How do you grip a helix whose exposed face is mostly valine, isoleucine and alanine, with arginines around the edges? Those small, greasy side chains need a close fit, while the charges beside them need water or a partner. That is the problem posed by our target, an antitoxin VbhA domain-containing protein from Rathayibacter.

Here is the target sequence: MSFNSRRWQVRTIVARVQATAAVGTAGLDTAARADRKLEILRIADGVDAGRVSNDEAVAAFERLAEELRPHSEGSLGSAGC

And here is our starting design, an 87-residue minibinder: MKYKKVSFDELIEEAKKYKGNLNIIAYGEGDYLLIIIAFKIGDEYPVLTIDIEMEVEEEDLKEIAEELKNMFSSYINVNVTVLKEER

The predicted pose of the binder on its target:
């Protein structure tokens, strides 16, 4: 319930955008992609409820995006060698 | 014309290579937020599209677009379009 308007700082929204893009373009199977999408929604629900600060949310979104960077499992077997 | 879906990291890497104009469209309608980031390279069109179900005010939408612009403006010229639809 969003009764107090500015729970989402712009930086937090941008971090969510980056994490959403990472989940959408990562080389994940359907179950793994769904799991990552749910994690994004869980973080977002925490921000909406005031349980997760903007600093905490940014860190969580950035960690999620970092875990999905192309160099992860998807790039190990074929990465430029 | 050929569209190429890219991640944020890939888009940044493409932007570092090319000296053109990157277009950012930040669009809000109701509780729907759409971000499109794209530019043209020859016959290819690297594009990133993000859909988020989130209620954003027009001022927030402008600030989001500005933050996204700042990510790229060291590498490439950025044009920003912000649209907020209520009706």
């Amino acid at each position: 319930m969003s009764f107090n308007s500015r729970r989402w700082q712009v930086r937090t929204i941008v971090a969510r955008v980056q994490a959403t893009a990472a989940v959408g373009t990562a080389g994940l199977d359907t179950a793994a992609r769904a799991d990552r999408k749910l994690e994004i929604l869980r973080i977002a629900d925490g921000v909406d409820a005031g349980r997760v600060s903007n600093d905490e949310a940014v860190a969580a979104f950035e960690r999620l995006a970092e875990e999905l960077r192309p160099h992860s499992e998807g790039s190990l077997g074929s990465a430029g060698c | 014309m050929k569209y190429k879906k890219v991640s944020f990291d890939e888009l940044i890497e493409e932007a570092k290579k090319y000296k053109g104009n990157l277009n950012i469209i930040a669009y809000g309608e109701g509780d729907y937020l759409l971000i499109i980031i794209a530019f043209k390279i020859g016959d290819e069109y690297p594009v990133l599209t993000i859909d988020i179900e989130m209620e954003v005010e027009e001022e927030d939408l402008k600030e989001i677009a500005e933050e996204l612009k700042n990510m790229f403006s060291s590498y490439i010229n950025v044009n920003v379009t912000v649209l907020k639809e209520e009706r």

The binder's strand 4 lies along target R16, V17, T20 and A21, and its helix 2 covers target V10, I13 and V14. Binder D9 and D60 form salt bridges with target R69 and R6, respectively. Every structure here is predicted, and every verdict on binding is computed from those structures rather than measured. In each round, a script mutates the current lead, our best design so far.

## Round 1: E67T

If E67T goes ahead, the starting design is predicted to remain the far better binder. In helix 2, E67 rests against target V10 and V14, and with threonine there, the model cannot place the binder reliably. Perhaps this design needs glutamate's longer reach to cover the valines. We keep the start.

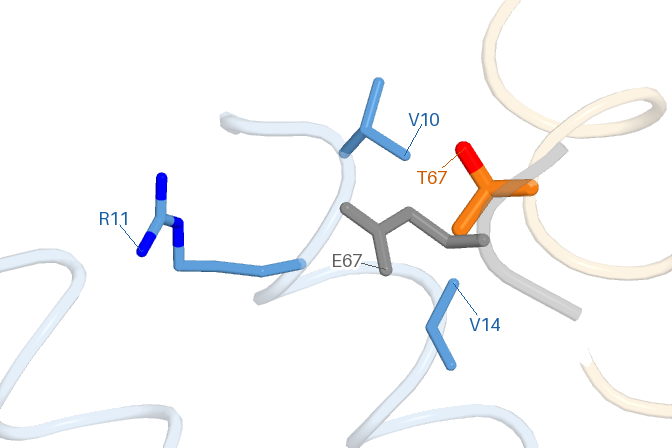
E67T beside target V10, R11 and V14, with the old side chain gray, the new one orange and target residues blue. These views use one predicted model apiece and draw its polar contacts as dashes; the text goes by what most predictions agree on, which may be fewer bonds.

## Round 2: L22M

We score L22M, and the computed verdict is beneficial. Neither leucine nor methionine at this strand 2 position makes steady contact with the target. The more flexible methionine may settle the binder's own packing, but the contacts offer no explanation. This variant becomes the current lead.

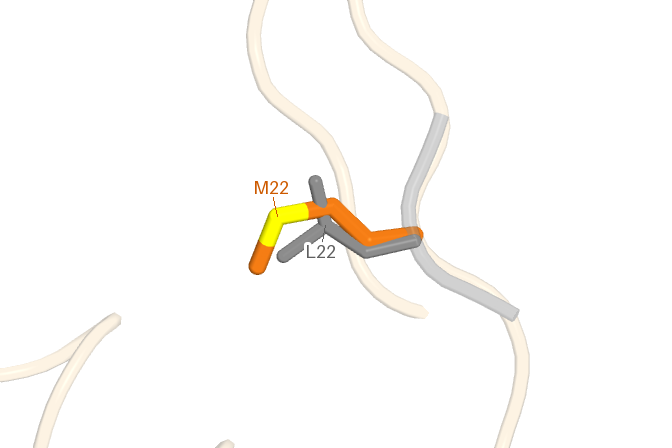
L22M, with no target residue close enough to draw.

## Round 3: I50V

Predicted binding after I50V is on par with that of the current lead. Valine is a carbon smaller, yet from strand 4 it still meets target V17, T20 and A21, and binder M54 picks up target R16. Either branched hydrophobe seems to suit this patch. We stay with isoleucine.

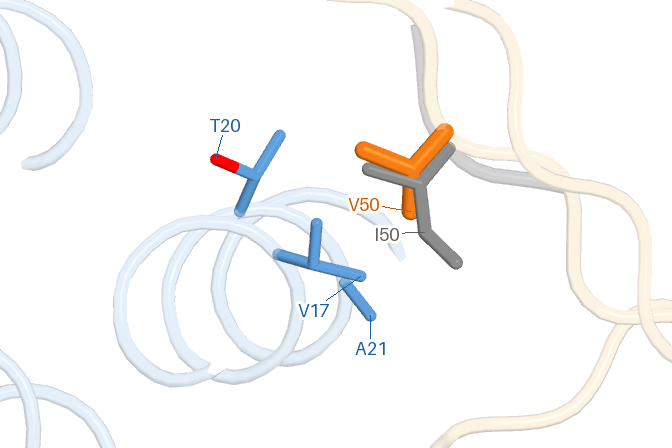
I50V with target V17, T20 and A21.

## Round 4: E10D, I35E, L48V

Versus the current lead, the combination of E10D, I35E and L48V is predicted to bind far worse. No dependable complex emerges. In the lead, E10 has no steady target contact, I35 in strand 3 grazes target V17, and L48 in strand 4 rests on target A21. A charge beside a valine is a plausible culprit, though shortening residue 48 could matter too. We drop all three.

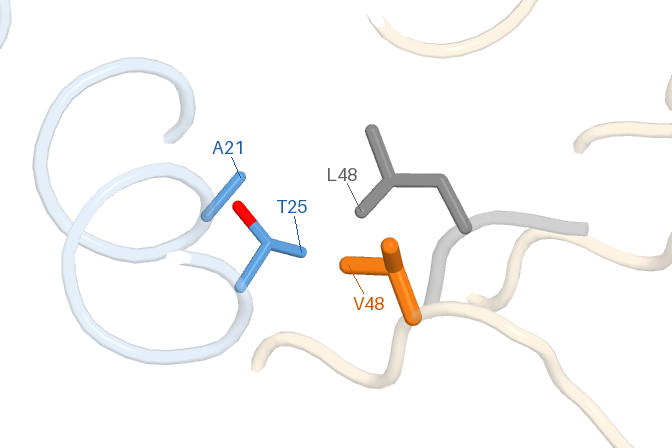
L48V with target A21 and T25.

## Round 5: S74P

We check S74P in silico, and it looks like a wash. Proline often disrupts helices, but this spot in helix 2 appears to tolerate it, and neither residue engages the target steadily. The current lead stands.

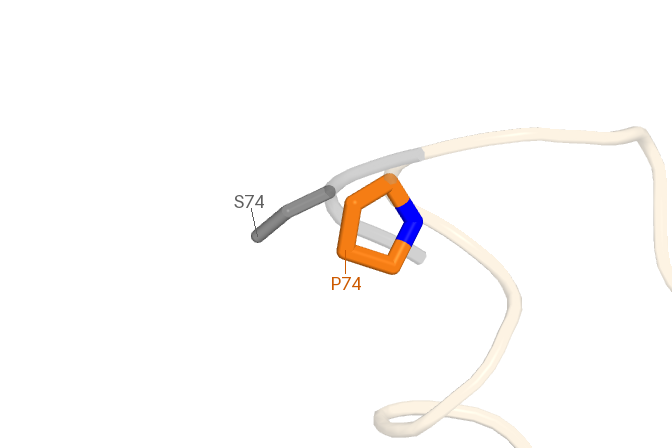
S74P, with no target residue within drawing range.

## Round 6: E55N, E57K, E63I

With E55N, E57K and E63I, predicted affinity decreases. The new loop residues N55 and K57 only brush target F3 and S5, respectively. In helix 2, I63 meets target V10 as glutamate did, and binder M54 gains target R16. Removing three acids and adding a lysine may be unwelcome near an arginine-rich target, though we cannot separate the effects. None is kept.

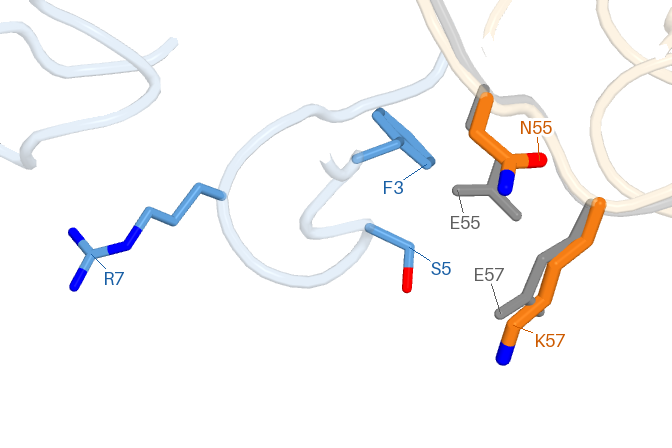
E57K and E55N near target F3, S5 and R7.

## Round 7: S7N, A26V, L48I

If S7N, A26V and L48I go ahead, the current lead is predicted to be outperformed. Loop residue S7 only grazed target T25, whereas asparagine lightly touches A21 and A22 as well. I48 has less contact with target A21 than leucine had, and position 26 in strand 2 stays off the interface. Elsewhere, binder M54 gains target R16 while binder I52 loses target V17. The fit may be subtly resettling, with no single mutation to credit. We carry all three forward.

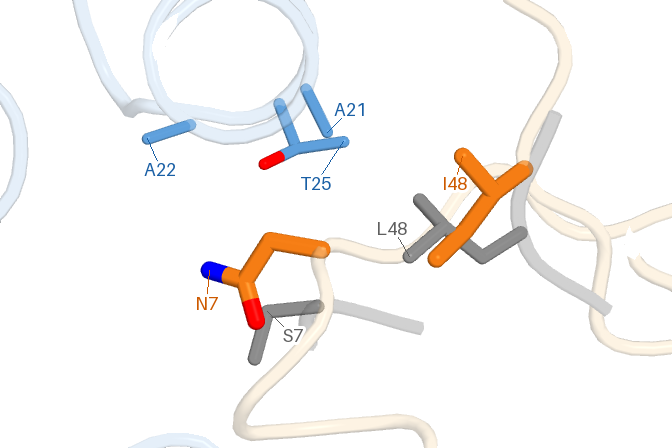
S7N and L48I with target A21, A22 and T25.

## Round 8: K5F, T49I, E67T

Scoring K5F, T49I and E67T together returns a computed verdict of beneficial. In strand 1, F5 skims target T25 just as lysine did, and position 49 in strand 4 has no steady target contact. T67 keeps glutamate's contact with target V14, while binder M71 loosens from target Q18.

Remember that E67T alone was very damaging in round 1. By now, E67 has already lost its hold on target V10, so its reach may matter less, or the accompanying mutations may compensate. All three join the current lead.

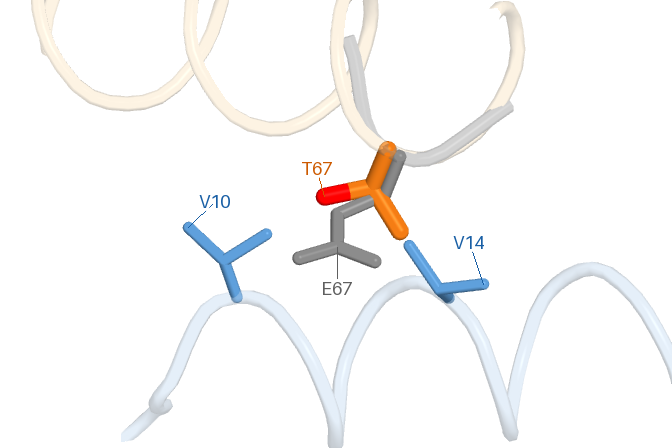
E67T with target V10 and V14.

## Round 9: M1P, I50V, E57S

Modelled binding after M1P, I50V and E57S matches that of the current lead. Valine again preserves the contacts with target V17, T20 and A21. Loop positions 1 and 57 make no steady target contact before or after, and binder M54 slips off target R16. We keep the lead as it is.

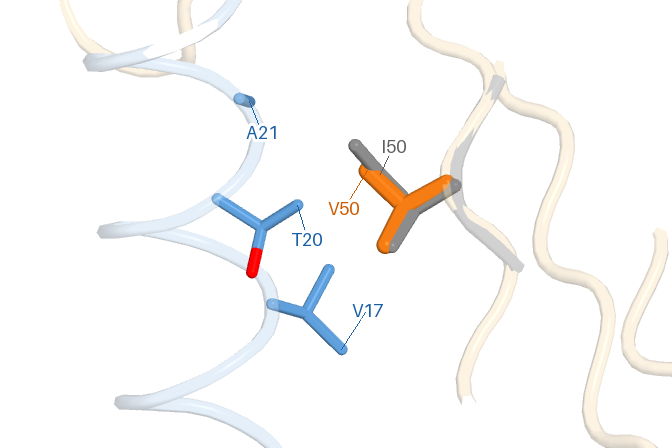
I50V beside target V17, T20 and A21.

## Round 10: E44V

Versus the current lead, E44V is predicted to bind far worse. This strand 4 position has no steady target contact with either side chain, yet the whole pose shifts. Binder F8 and I35 lose target V17, and binder I50 trades target A21 for R16. New contacts, from binder I48 to target A21 and binder I52 to target W8, apparently fail to compensate. Why the binder moves is unclear, and E44 stays.

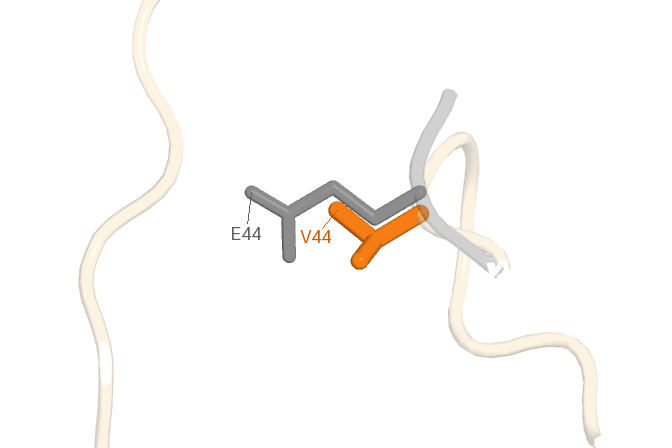
E44V, with the old binder laid onto the new pose and no target residue close enough to draw.

## Round 11: I35Y, E53P, M71H

Checked in silico, I35Y with E53P and M71H looks like a major downgrade. The model finds no convincing placement. In the lead, I35 sits against target V17, E53 skims target R16, and M71 lightly touches target V14 and Q18. Tyrosine could crowd the valine, proline could distort strand 4, and histidine brings polarity to helix 2. Any of these might be responsible, and we discard the set.

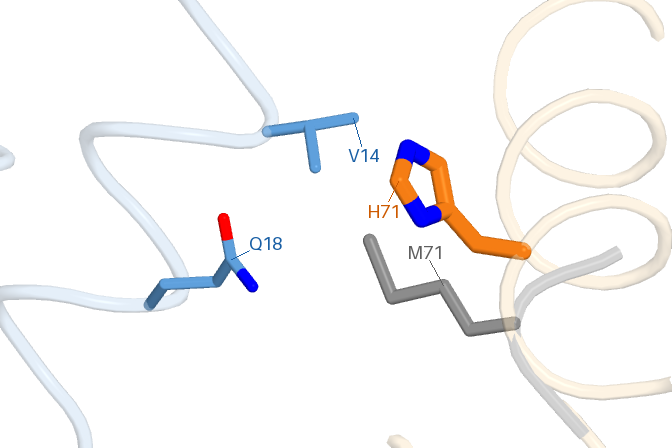
M71H near target V14 and Q18, with the variant laid onto the earlier design's pose.

## Round 12: E57K, E63K, T67K

With E57K, E63K and T67K, affinity is expected to fall sharply. We get no trustworthy complex. Loop residue E57 had no steady partner, but E63 and T67 covered target V10 and V14, respectively. Three new lysines facing valines and arginines plausibly bring both poor packing and repulsion. The current lead is unchanged.

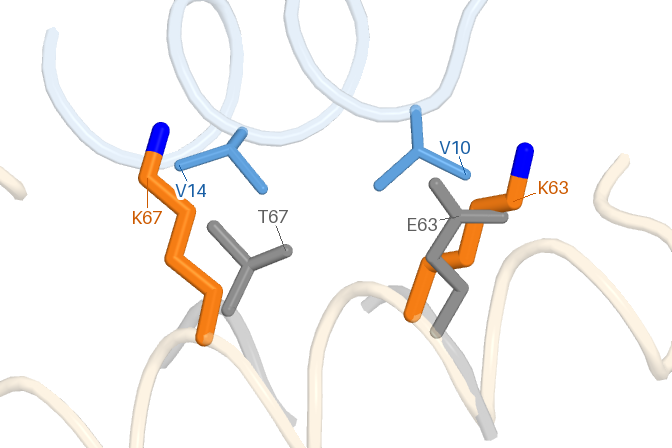
T67K and E63K near target V10 and V14, with the variant laid onto the earlier design's pose.

## Round 13: E57S

If E57S goes ahead alone, the current lead is predicted to be much the better binder. Neither loop side chain contacts the target steadily, but the pose moves. Binder F8 loses target V17 and Q18, binder I50 swaps target A21 for R16, and binder I52 gains target W8 and I13. This same mutation was part of a neutral set in round 9, so its effect seems to depend on its company, in a way the contacts don't explain. We retain E57.

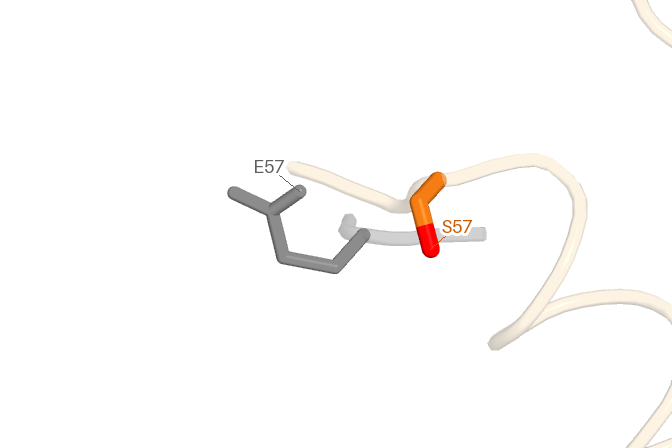
E57S, with the old binder laid onto the new pose and no target residue near enough to show.

## Round 14: D9K, M54V, E57W

We score D9K, M54V and E57W, and the computed verdict is strongly detrimental. In helix 1, the salt bridge from D9 to target R69 gives way to two positive charges close together. Loop residue M54 spanned target W8, I13 and R16, but the shorter valine reaches only W8. Binder F8 also loses target V17. W57 does find target R7, but repulsion and lost packing probably outweigh that. We take none of them.

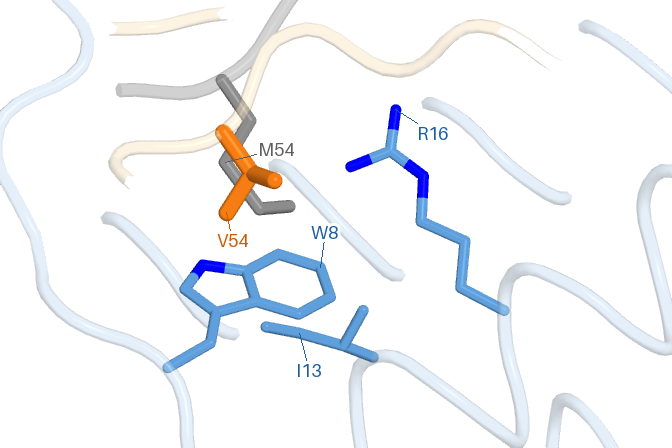
M54V with target W8, I13 and R16.

## Round 15: E57L, E63A, L68V

Predicted binding after E57L, E63A and L68V is worse than that of the current lead. Position 57 still has no steady partner, A63 still meets target V10, and V68 grazes target V14 as leucine did. Binder D60, however, loses target V10. Smaller side chains may loosen helix 2, and the two lost acids may also count. We leave these behind.

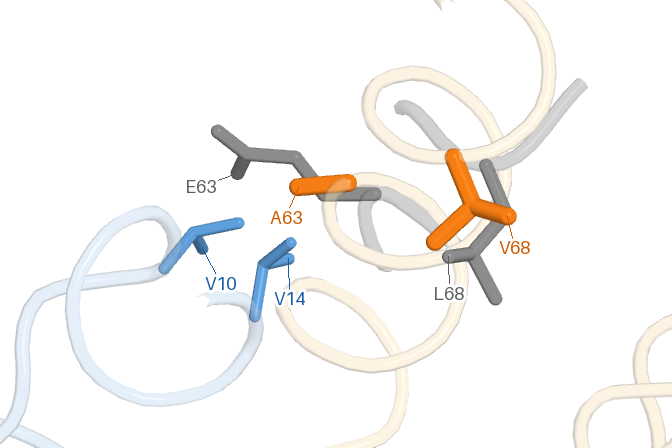
E63A and L68V with target V10 and V14.

## Round 16: D60L

Versus the current lead, D60L is predicted to bind worse. Leucine in helix 2 keeps aspartate's contact with target V10 but cannot form its salt bridge with target R6. Binder L68 settles onto target V14, while binder M54 loses target R16. Since this mutation comes alone, it is good evidence that the charge pair is worth more here than extra grease. D60 stays.

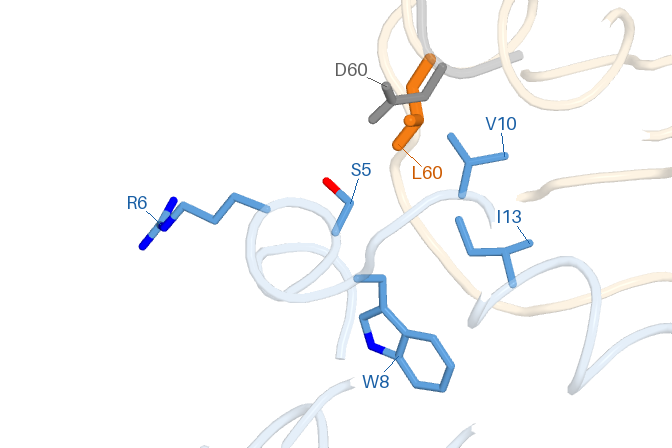
D60L among target S5, R6, W8, V10 and I13.

## Round 17: L68E

We check L68E in silico, and it looks like a severe downgrade. The binder no longer docks reliably. L68 only brushes target V14, so much of its work may lie in holding helix 2 against the binder's core, where a charge would be costly. We keep leucine.

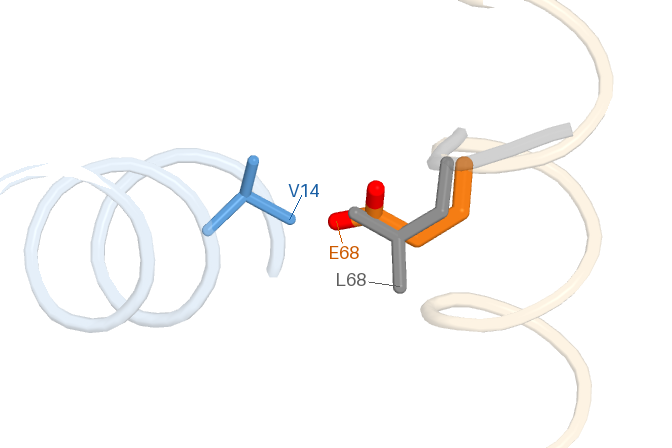
L68E near target V14, with the variant laid onto the earlier design's pose.

## Round 18: I35V, E53D, E55L

With I35V, E53D and E55L, affinity is predicted to drop. V35 still meets target V17, the shorter D53 loses its light touch on target R16, and loop position 55 has no steady contact either way. These small changes don't identify a cause, and the current lead stands.

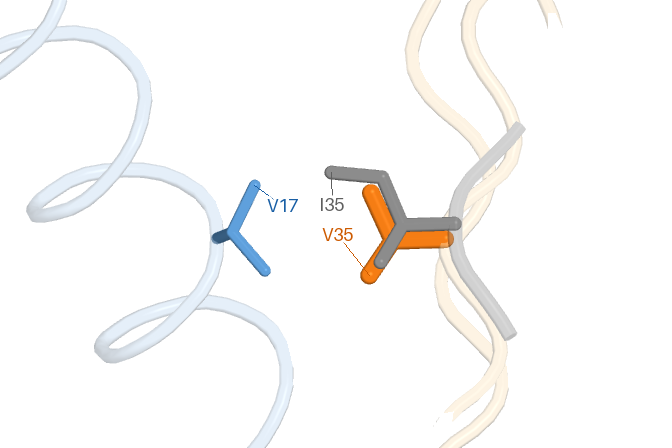
I35V with target V17.

## What this target wants

The best design overall comes from round 8 and carries K5F, S7N, L22M, A26V, L48I, T49I and E67T. It has a confidently modelled interface and is predicted to bind far better than the start.

Here is its sequence: MKYKFVNFDELIEEAKKYKGNMNIIVYGEGDYLLIIIAFKIGDEYPVIIIDIEMEVEEEDLKEIAETLKNMFSSYINVNVTVLKEER

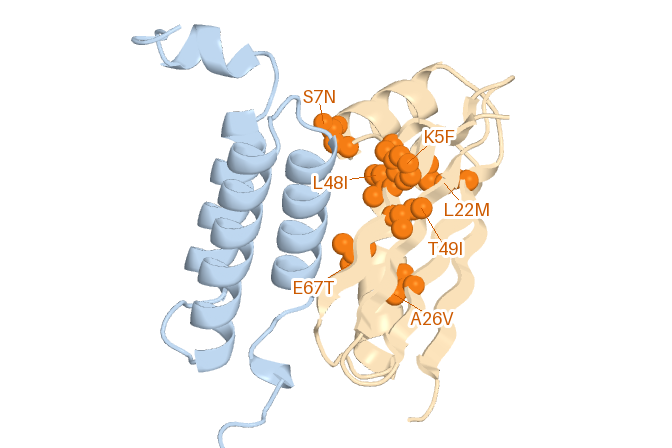
The final complex, with the target pale blue, the binder pale orange and side chains that differ from the start as orange spheres.

The predictions favor a hydrophobic center. Binder F8, I35 and I50 converge on target V17, with F8 also reaching Q18 and A21, and I50 reaching T20 and A21. Valine does about as well at position 50. Binder I52 lies against target R16, and the long, flexible M54 spans target W8, I13 and R16. From helix 2, binder I64 covers target V10 and I13, E63 meets V10, and T67 meets V14, although threonine is favored only alongside other changes.

At the edges, the predictions favor acids facing arginines: binder D60 with target R6 and, on less direct evidence, binder D9 with target R69. They also favor keeping binder E44 and E57, even without steady contacts. They argue against a charge at binder position 68 and, more tentatively because those mutations came in groups, against charge or bulk at 35, a short side chain at 54, and lysines facing this already arginine-rich surface.